Biochemist: The site on this target, a thiol peroxidase from Carnobacteriaceae, features a loop glutamate with other acidic residues close by. The target sequence is MEVKMKGEPHQTSGNIPEKGHQAPDFEAITLNDRVVHIEDYEGEVVLISVFPDIGTSTCSRQTEEFNNWASKLDDVRILSISTNTKDEQQQWCVGKEIKMDMLRDANRSFGKAYGVFIEDMDKLARSVFVVDRKGQIVYREIVEEMSGEPNYENAVAAARQALANI
The starting design, a helical minibinder of 86 residues, is LRRLFRLLFFEQRILRRAERRFRRLVFQYNQENGGNFSLDEALQRAPGGAEGEIVRTYDRIQRAEERIRRVLRRIERALREIRRAQ

Backbone model:
């Protein structure tokens, strides 16, 4: 899929999961160096906030916005995932109360499985996914121009709707 | 109120499955390693492999139990509101 950074085209590799299909597995690493997989969140509604680099203002704003939502949505697990290093994530977290899971796509497992890995940048395309309690994709948004922000209201609305459905 | 009971049933199934998996993984670990698995030590080490899988399953149990407690509180509130409306 083509995405753009300030108008410059880049290609994602792999297939973006379809709405209504099972969320692909991935392997990612927490700030506590624990490995996680999508199955570890079974039974929870999961919102996955994806971005290219937490060190930029747009990624930082996206992460702050979803961190704020994490404190308001008791039964929604919010994941923040990028190819950033542990040190870069820890730097961003300084002085903040973190309510979401900060995940590293260290082996690019998430990016490849979700079709959002940009090989020539070694980064993840800005996107948001919502996975319901049964592990199915119920929302997907790929931000075509990566300098722009995702639709936070639509993502949260999808998460709330998933919470209401059994 | 029916929706809350369906959610409770769903969460209890998740919990039961995770509990069965936890017991199976601990049993297998003890058979392969000639010893008793220690959850406290595993949590401190943040292990990978077989111990890591047991810890992840323990975490799923804890989260499911928390969700069940929340649903039970919602059911209790709903029943109280029905009684007040009489």

Structural biologist: That glutamate is the target's E42, near E39, D40 and E44. The binder meets the site mainly with helices 1 and 3. All the structures and effects here are computed, and no experiment confirms them.

Biochemist: Each step makes a substitution in the best binder so far, the template. What does R60->K do?

Structural biologist: The variant is expected to be a stronger binder and becomes the template. On helix 3, arginine rests against the target's D40 and forms a salt bridge with E42. Lysine keeps that bridge and trades the packing for a hydrogen bond to the backbone of E39, which its compact charged tip may fit better.

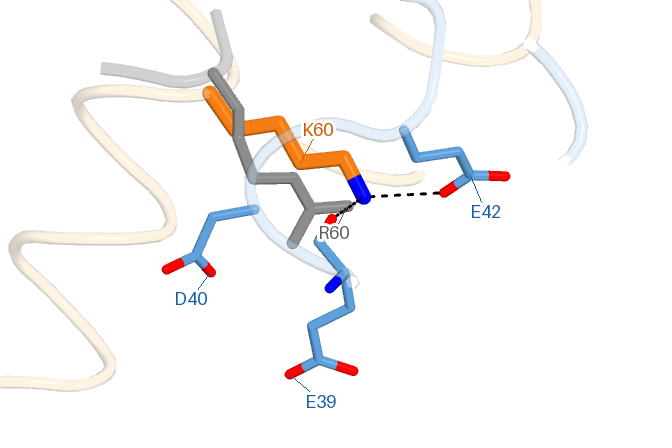
R60->K near the target's E39, D40 and E42, with the old side chain gray, the new one orange and target residues blue. Only one of the repeated predictions is pictured each time, with dashes for its possible hydrogen bonds; the description keeps to bonds found in a majority of the models.

Biochemist: And I14->N, on helix 1?

Structural biologist: Predicted binding is about the same, so the template stands. Isoleucine packs against the target's E42, while asparagine only grazes G43. Elsewhere, the binder's R63 gains packing as its L7, F10 and R67 lose some, and these shifts may cancel.

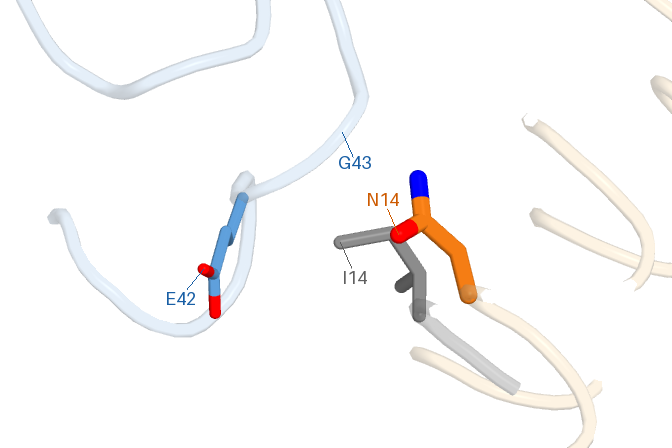
I14->N with the target's E42 and G43.

Biochemist: What about R70->Q, on helix 3?

Structural biologist: It is predicted neither to stabilize nor to destabilize the complex, and is not kept. The salt bridge to the target's D75 disappears, and glutamine finds no lasting partner. The binder also sits differently, which makes that bridge's worth hard to judge.

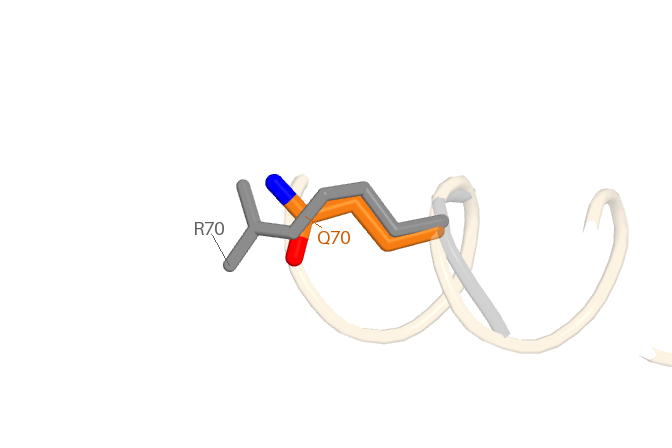
R70->Q, with the old binder laid onto the new pose and no target residue close enough to draw.

Biochemist: How does R21->M fare?

Structural biologist: Expected binding hardly moves, and arginine stays. Neither side chain holds a steady target contact from this spot on helix 1, though the binder's F10 loses its packing on the target's K134.

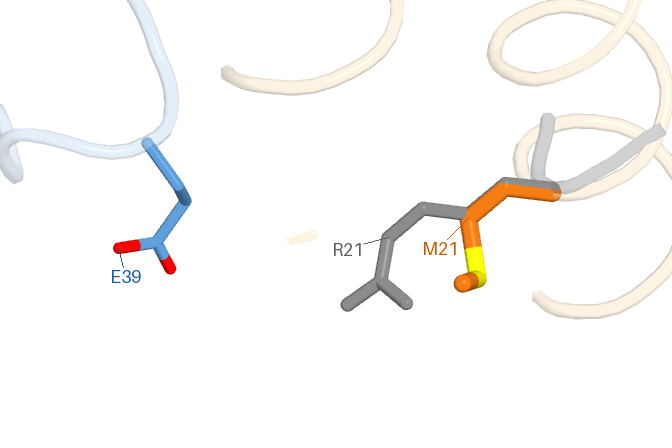
R21->M with the target's E39.

Biochemist: And R67->K, on helix 3?

Structural biologist: That is predicted to destabilize the complex severely, so it is dropped. Arginine lies against the target's G43 and E44 and pairs with the charge of E44. With lysine, no reliable pose emerges. Charge alone seems insufficient, and arginine's reach or broad guanidinium group may be needed.

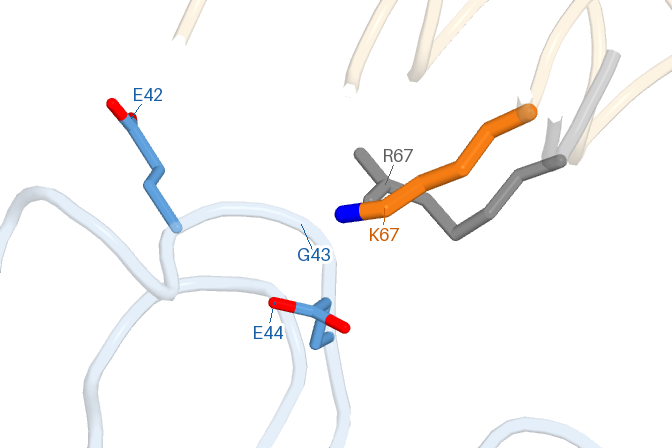
R67->K with the target's E42, G43 and E44.

Biochemist: What does R70->E give?

Structural biologist: A binder expected to be about as strong as the template, which is unchanged. As with glutamine, the pose differs and the link to the target's D75 is gone without replacement. Tolerating even a reversed charge suggests that this bridge is dispensable.

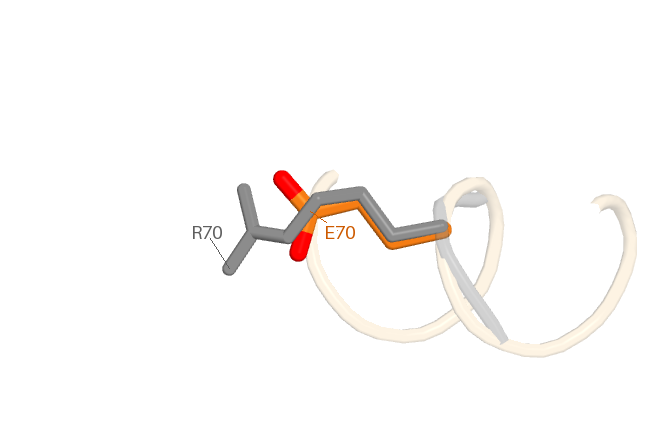
R70->E, with the old binder laid onto the new pose and no target residue near enough to show.

Biochemist: And K60->E?

Structural biologist: A far weaker binder is expected, so lysine remains. Lysine bonds to the target's E39 backbone and E42 side chain, whereas the glutamate variant cannot be placed with confidence. An acid here would probably be repelled by the carboxylates that welcome lysine or arginine.

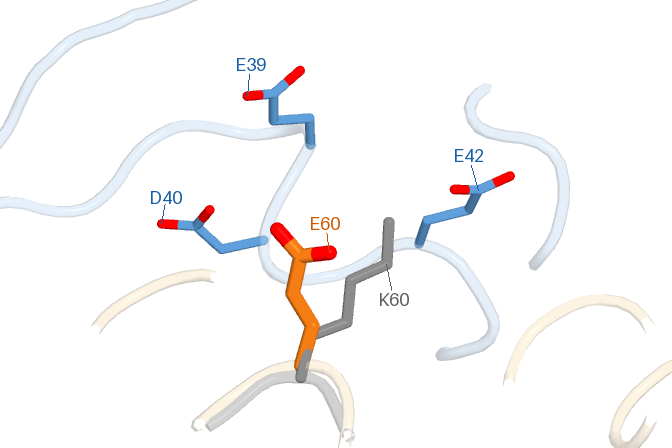
K60->E laid onto the earlier design's pose, with the target's E39, D40 and E42.

Biochemist: What happens with R6->F, on helix 1?

Structural biologist: The predicted stability of the complex is essentially unchanged, and the template stays. Arginine and phenylalanine both just brush the target's I166, so the ring finds little to pack against.

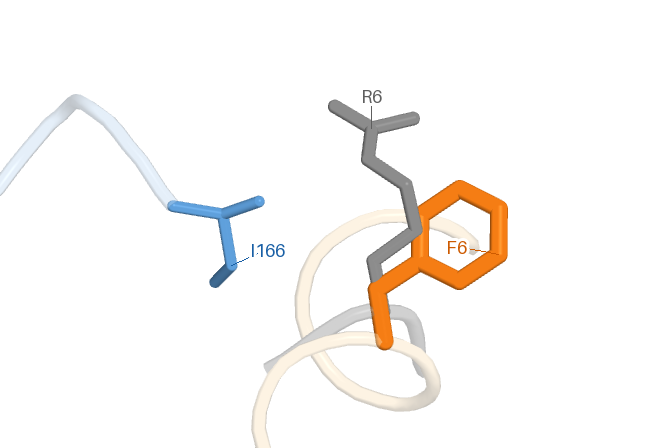
R6->F with the target's I166.

Biochemist: And R6->K?

Structural biologist: It is also predicted to be neutral and is left behind. Lysine makes the same glancing contact with the target's I166. This position seems too peripheral for its chemistry to matter much.

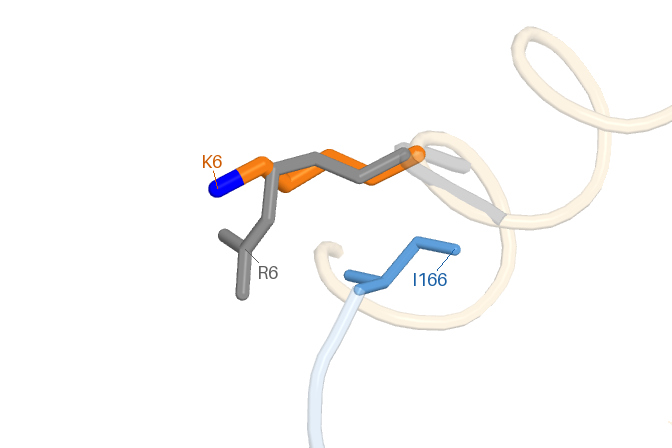
R6->K beside the target's I166.

Biochemist: What about D59->F, on helix 3?

Structural biologist: This is predicted to stabilize the complex, giving a new template. Aspartate forms a salt bridge with R34 on a target strand, and phenylalanine packs against that arginine instead. A ring can cover arginine's long, flat side chain, which may be worth more than an exposed ion pair.

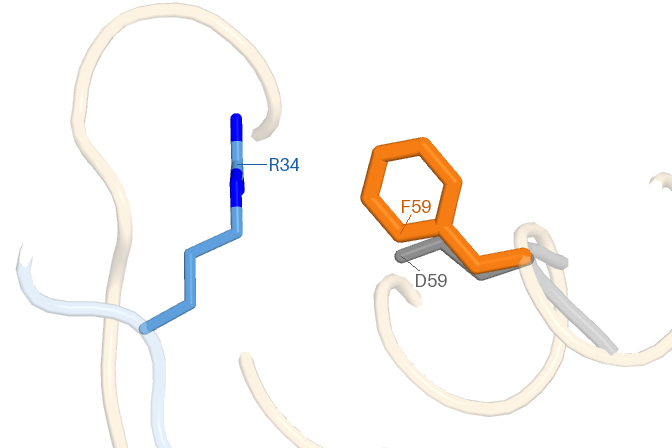
D59->F with the target's R34.

Biochemist: And L7->Y, on helix 1?

Structural biologist: The variant is expected to be a weaker binder and is set aside. Leucine packs on the target's R133 and I166. Tyrosine keeps R133 and hydrogen-bonds to it, but loses I166. The binder's R67 gains a bond to the target's G43 backbone, while its F10 leaves G43. The new bonds apparently fail to repay the lost packing.

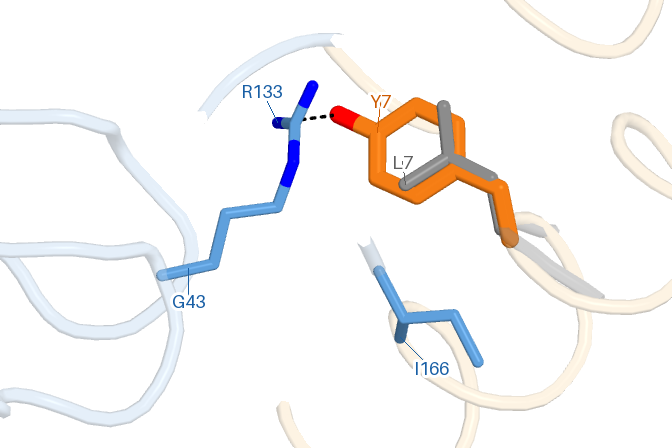
L7->Y with the target's G43, R133 and I166.

Biochemist: Where does E11->Q, on the same helix, lead?

Structural biologist: To a binder expected to be stronger, which takes over as the template. Glutamate only skims the target's G43 and R133. Glutamine hydrogen-bonds to the G43 backbone, although the binder's F10 stops packing there. The amide can donate a hydrogen bond where a carboxylate cannot, and shedding a negative charge near the acidic loop may also help.

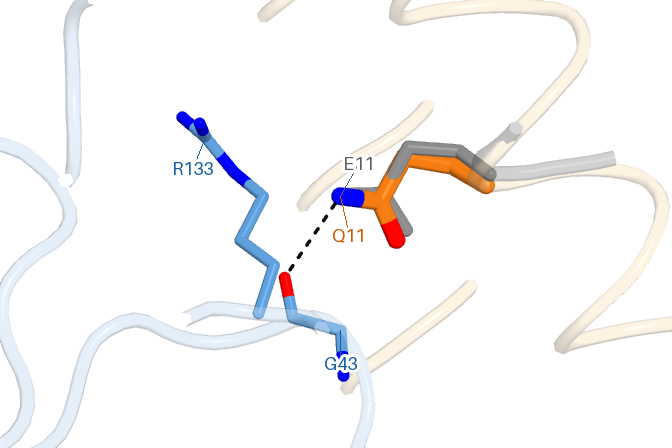
E11->Q with the target's G43 and R133.

Biochemist: And its neighbor, F10->R?

Structural biologist: The complex is predicted to be greatly destabilized, so phenylalanine stays. The ring packs against the target's R133 and K134, and with arginine there is no dependable pose. This patch is basic, so the substitution plausibly swaps good packing for repulsion.

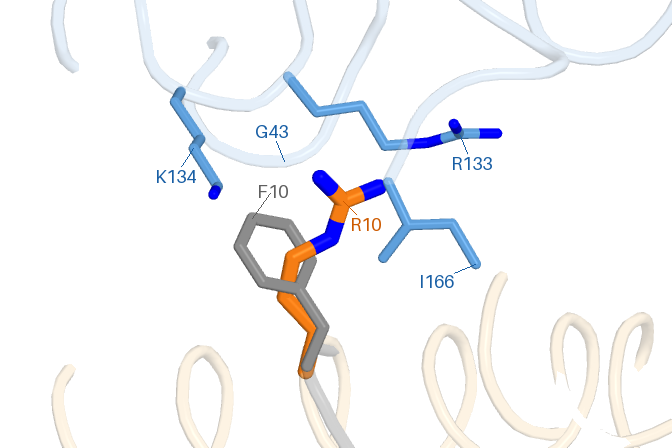
F10->R laid onto the earlier design's pose, with the target's G43, R133, K134 and I166.

Biochemist: What about A46->S, in a binder loop?

Structural biologist: It makes no real difference to expected binding and is not adopted. Like alanine, serine only lightly touches the target's N32, D33 and R34, and its hydroxyl gains no steady partner.

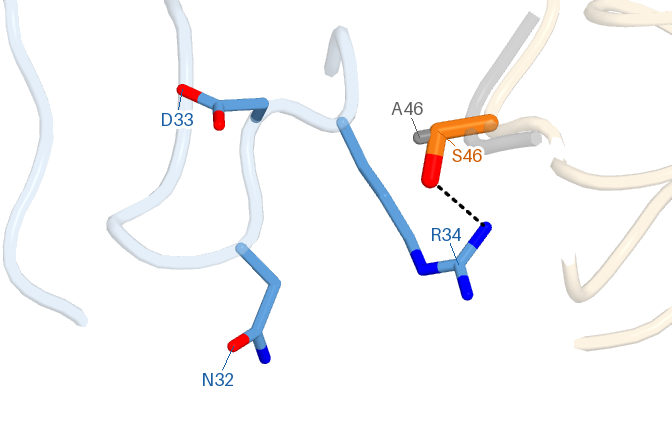
A46->S with the target's N32, D33 and R34.

Biochemist: And R56->W, on helix 3?

Structural biologist: The variant is expected to be a much weaker binder and is discarded. Arginine packs on the target's H37 and D40 and forms salt bridges with E39 and D40. Tryptophan packs on R34, V36 and D40 but has no charge to pair. The binder also loses its links from L43 to the target's R34, K60 to E42 and R63 to D40, so the arginine probably steadies much of the interface.

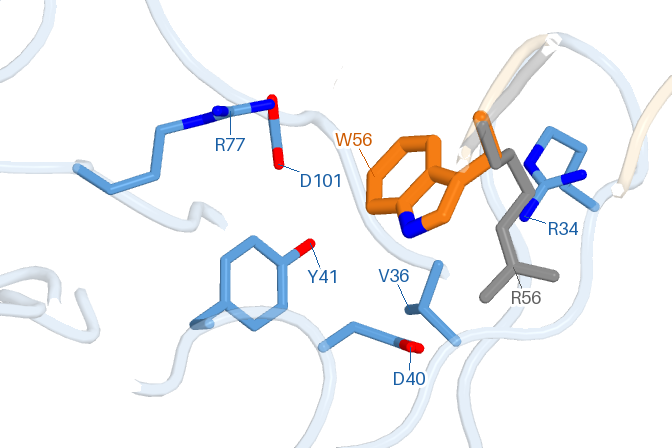
R56->W, with the old binder laid onto the new pose and the target's R34, V36, D40, Y41, R77 and D101 drawn.

Biochemist: What does F59->Y do?

Structural biologist: Predicted stability stays level, and the template keeps phenylalanine. Tyrosine still packs on the target's R34 and adds a hydrogen bond to it. The ring that the two share seems to be what counts.

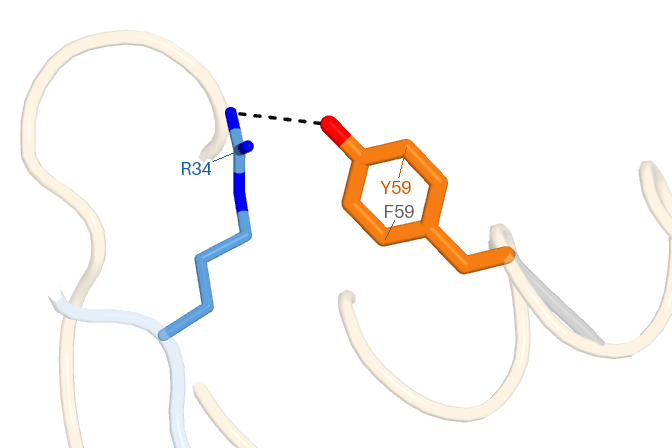
F59->Y with the target's R34.

Biochemist: And R3->K, at the start of helix 1?

Structural biologist: Neither a stronger nor a weaker binder is expected, so arginine is retained. It packs on the target's A164 and hydrogen-bonds to that residue's backbone, while lysine just grazes A164 and I166. These contacts near the target's C-terminus seem to contribute little.

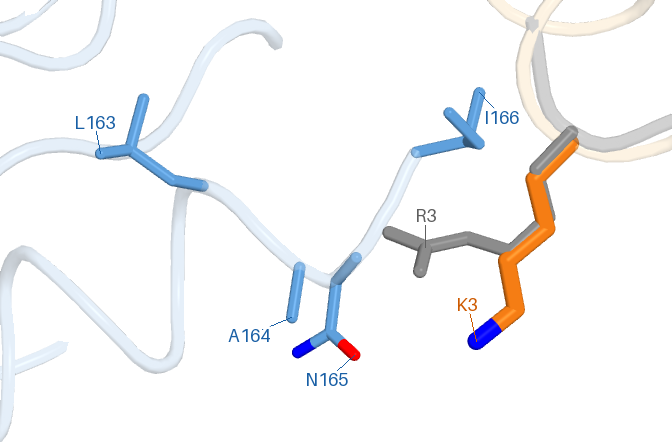
R3->K with the target's L163, A164, N165 and I166.

Biochemist: How about Q11->F?

Structural biologist: It is predicted to destabilize the complex and is not carried forward. Phenylalanine packs on the target's G43 but cannot make glutamine's hydrogen bond to the backbone. The binder's F10 shifts from the target's K134 to G43. Its R67 gives up G43 and the E42 backbone, pairing with D75 but nearing the like-charged R77. Either the missing bond or this rearrangement could be responsible.

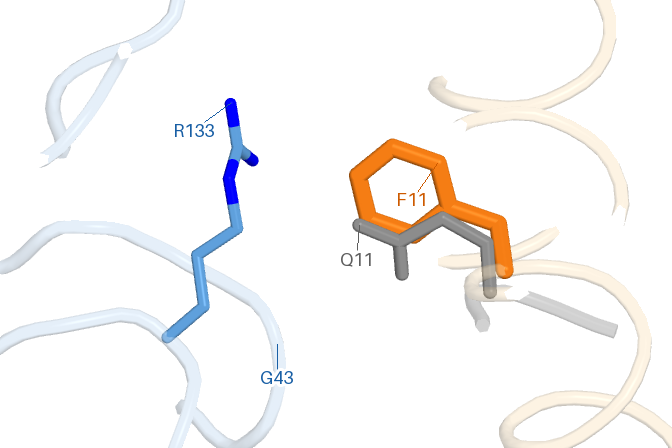
Q11->F with the target's G43 and R133.

Biochemist: Which design comes out best overall?

Structural biologist: The one carrying R60->K + D59->F + E11->Q. It is expected to be a far stronger binder than the start, and its interface is predicted with confidence. Its sequence is LRRLFRLLFFQQRILRRAERRFRRLVFQYNQENGGNFSLDEALQRAPGGAEGEIVRTYFKIQRAEERIRRVLRRIERALREIRRAQ

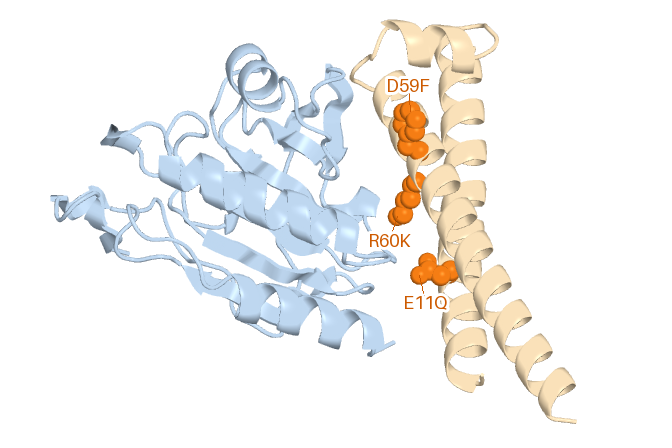
The whole final complex, with the target pale blue, the binder pale orange and the side chains that differ from the start as orange spheres.

Biochemist: So what does this target want from a binder?

Structural biologist: The predictions favor positive side chains on helix 3, facing the target's acidic stretch from E39 to E44. That means arginine at binder positions 56 and 67, and lysine ahead of arginine at 60. The binder's R17 and R63 also pair with this stretch, though neither is varied.

Against the target's basic residues, the predictions favor packing: phenylalanine or tyrosine at binder position 59 for R34, phenylalanine at 10 for R133 and K134, and leucine at 7 for R133 and I166. Position 11 does best with glutamine, bonding to the target's G43 backbone.

Binder positions 3, 6, 14, 21, 46 and 70 tolerate the substitutions tried. The predictions argue against an acid at 60, arginine at 10, lysine at 67, and bulky aromatics at 7, 11 and 56.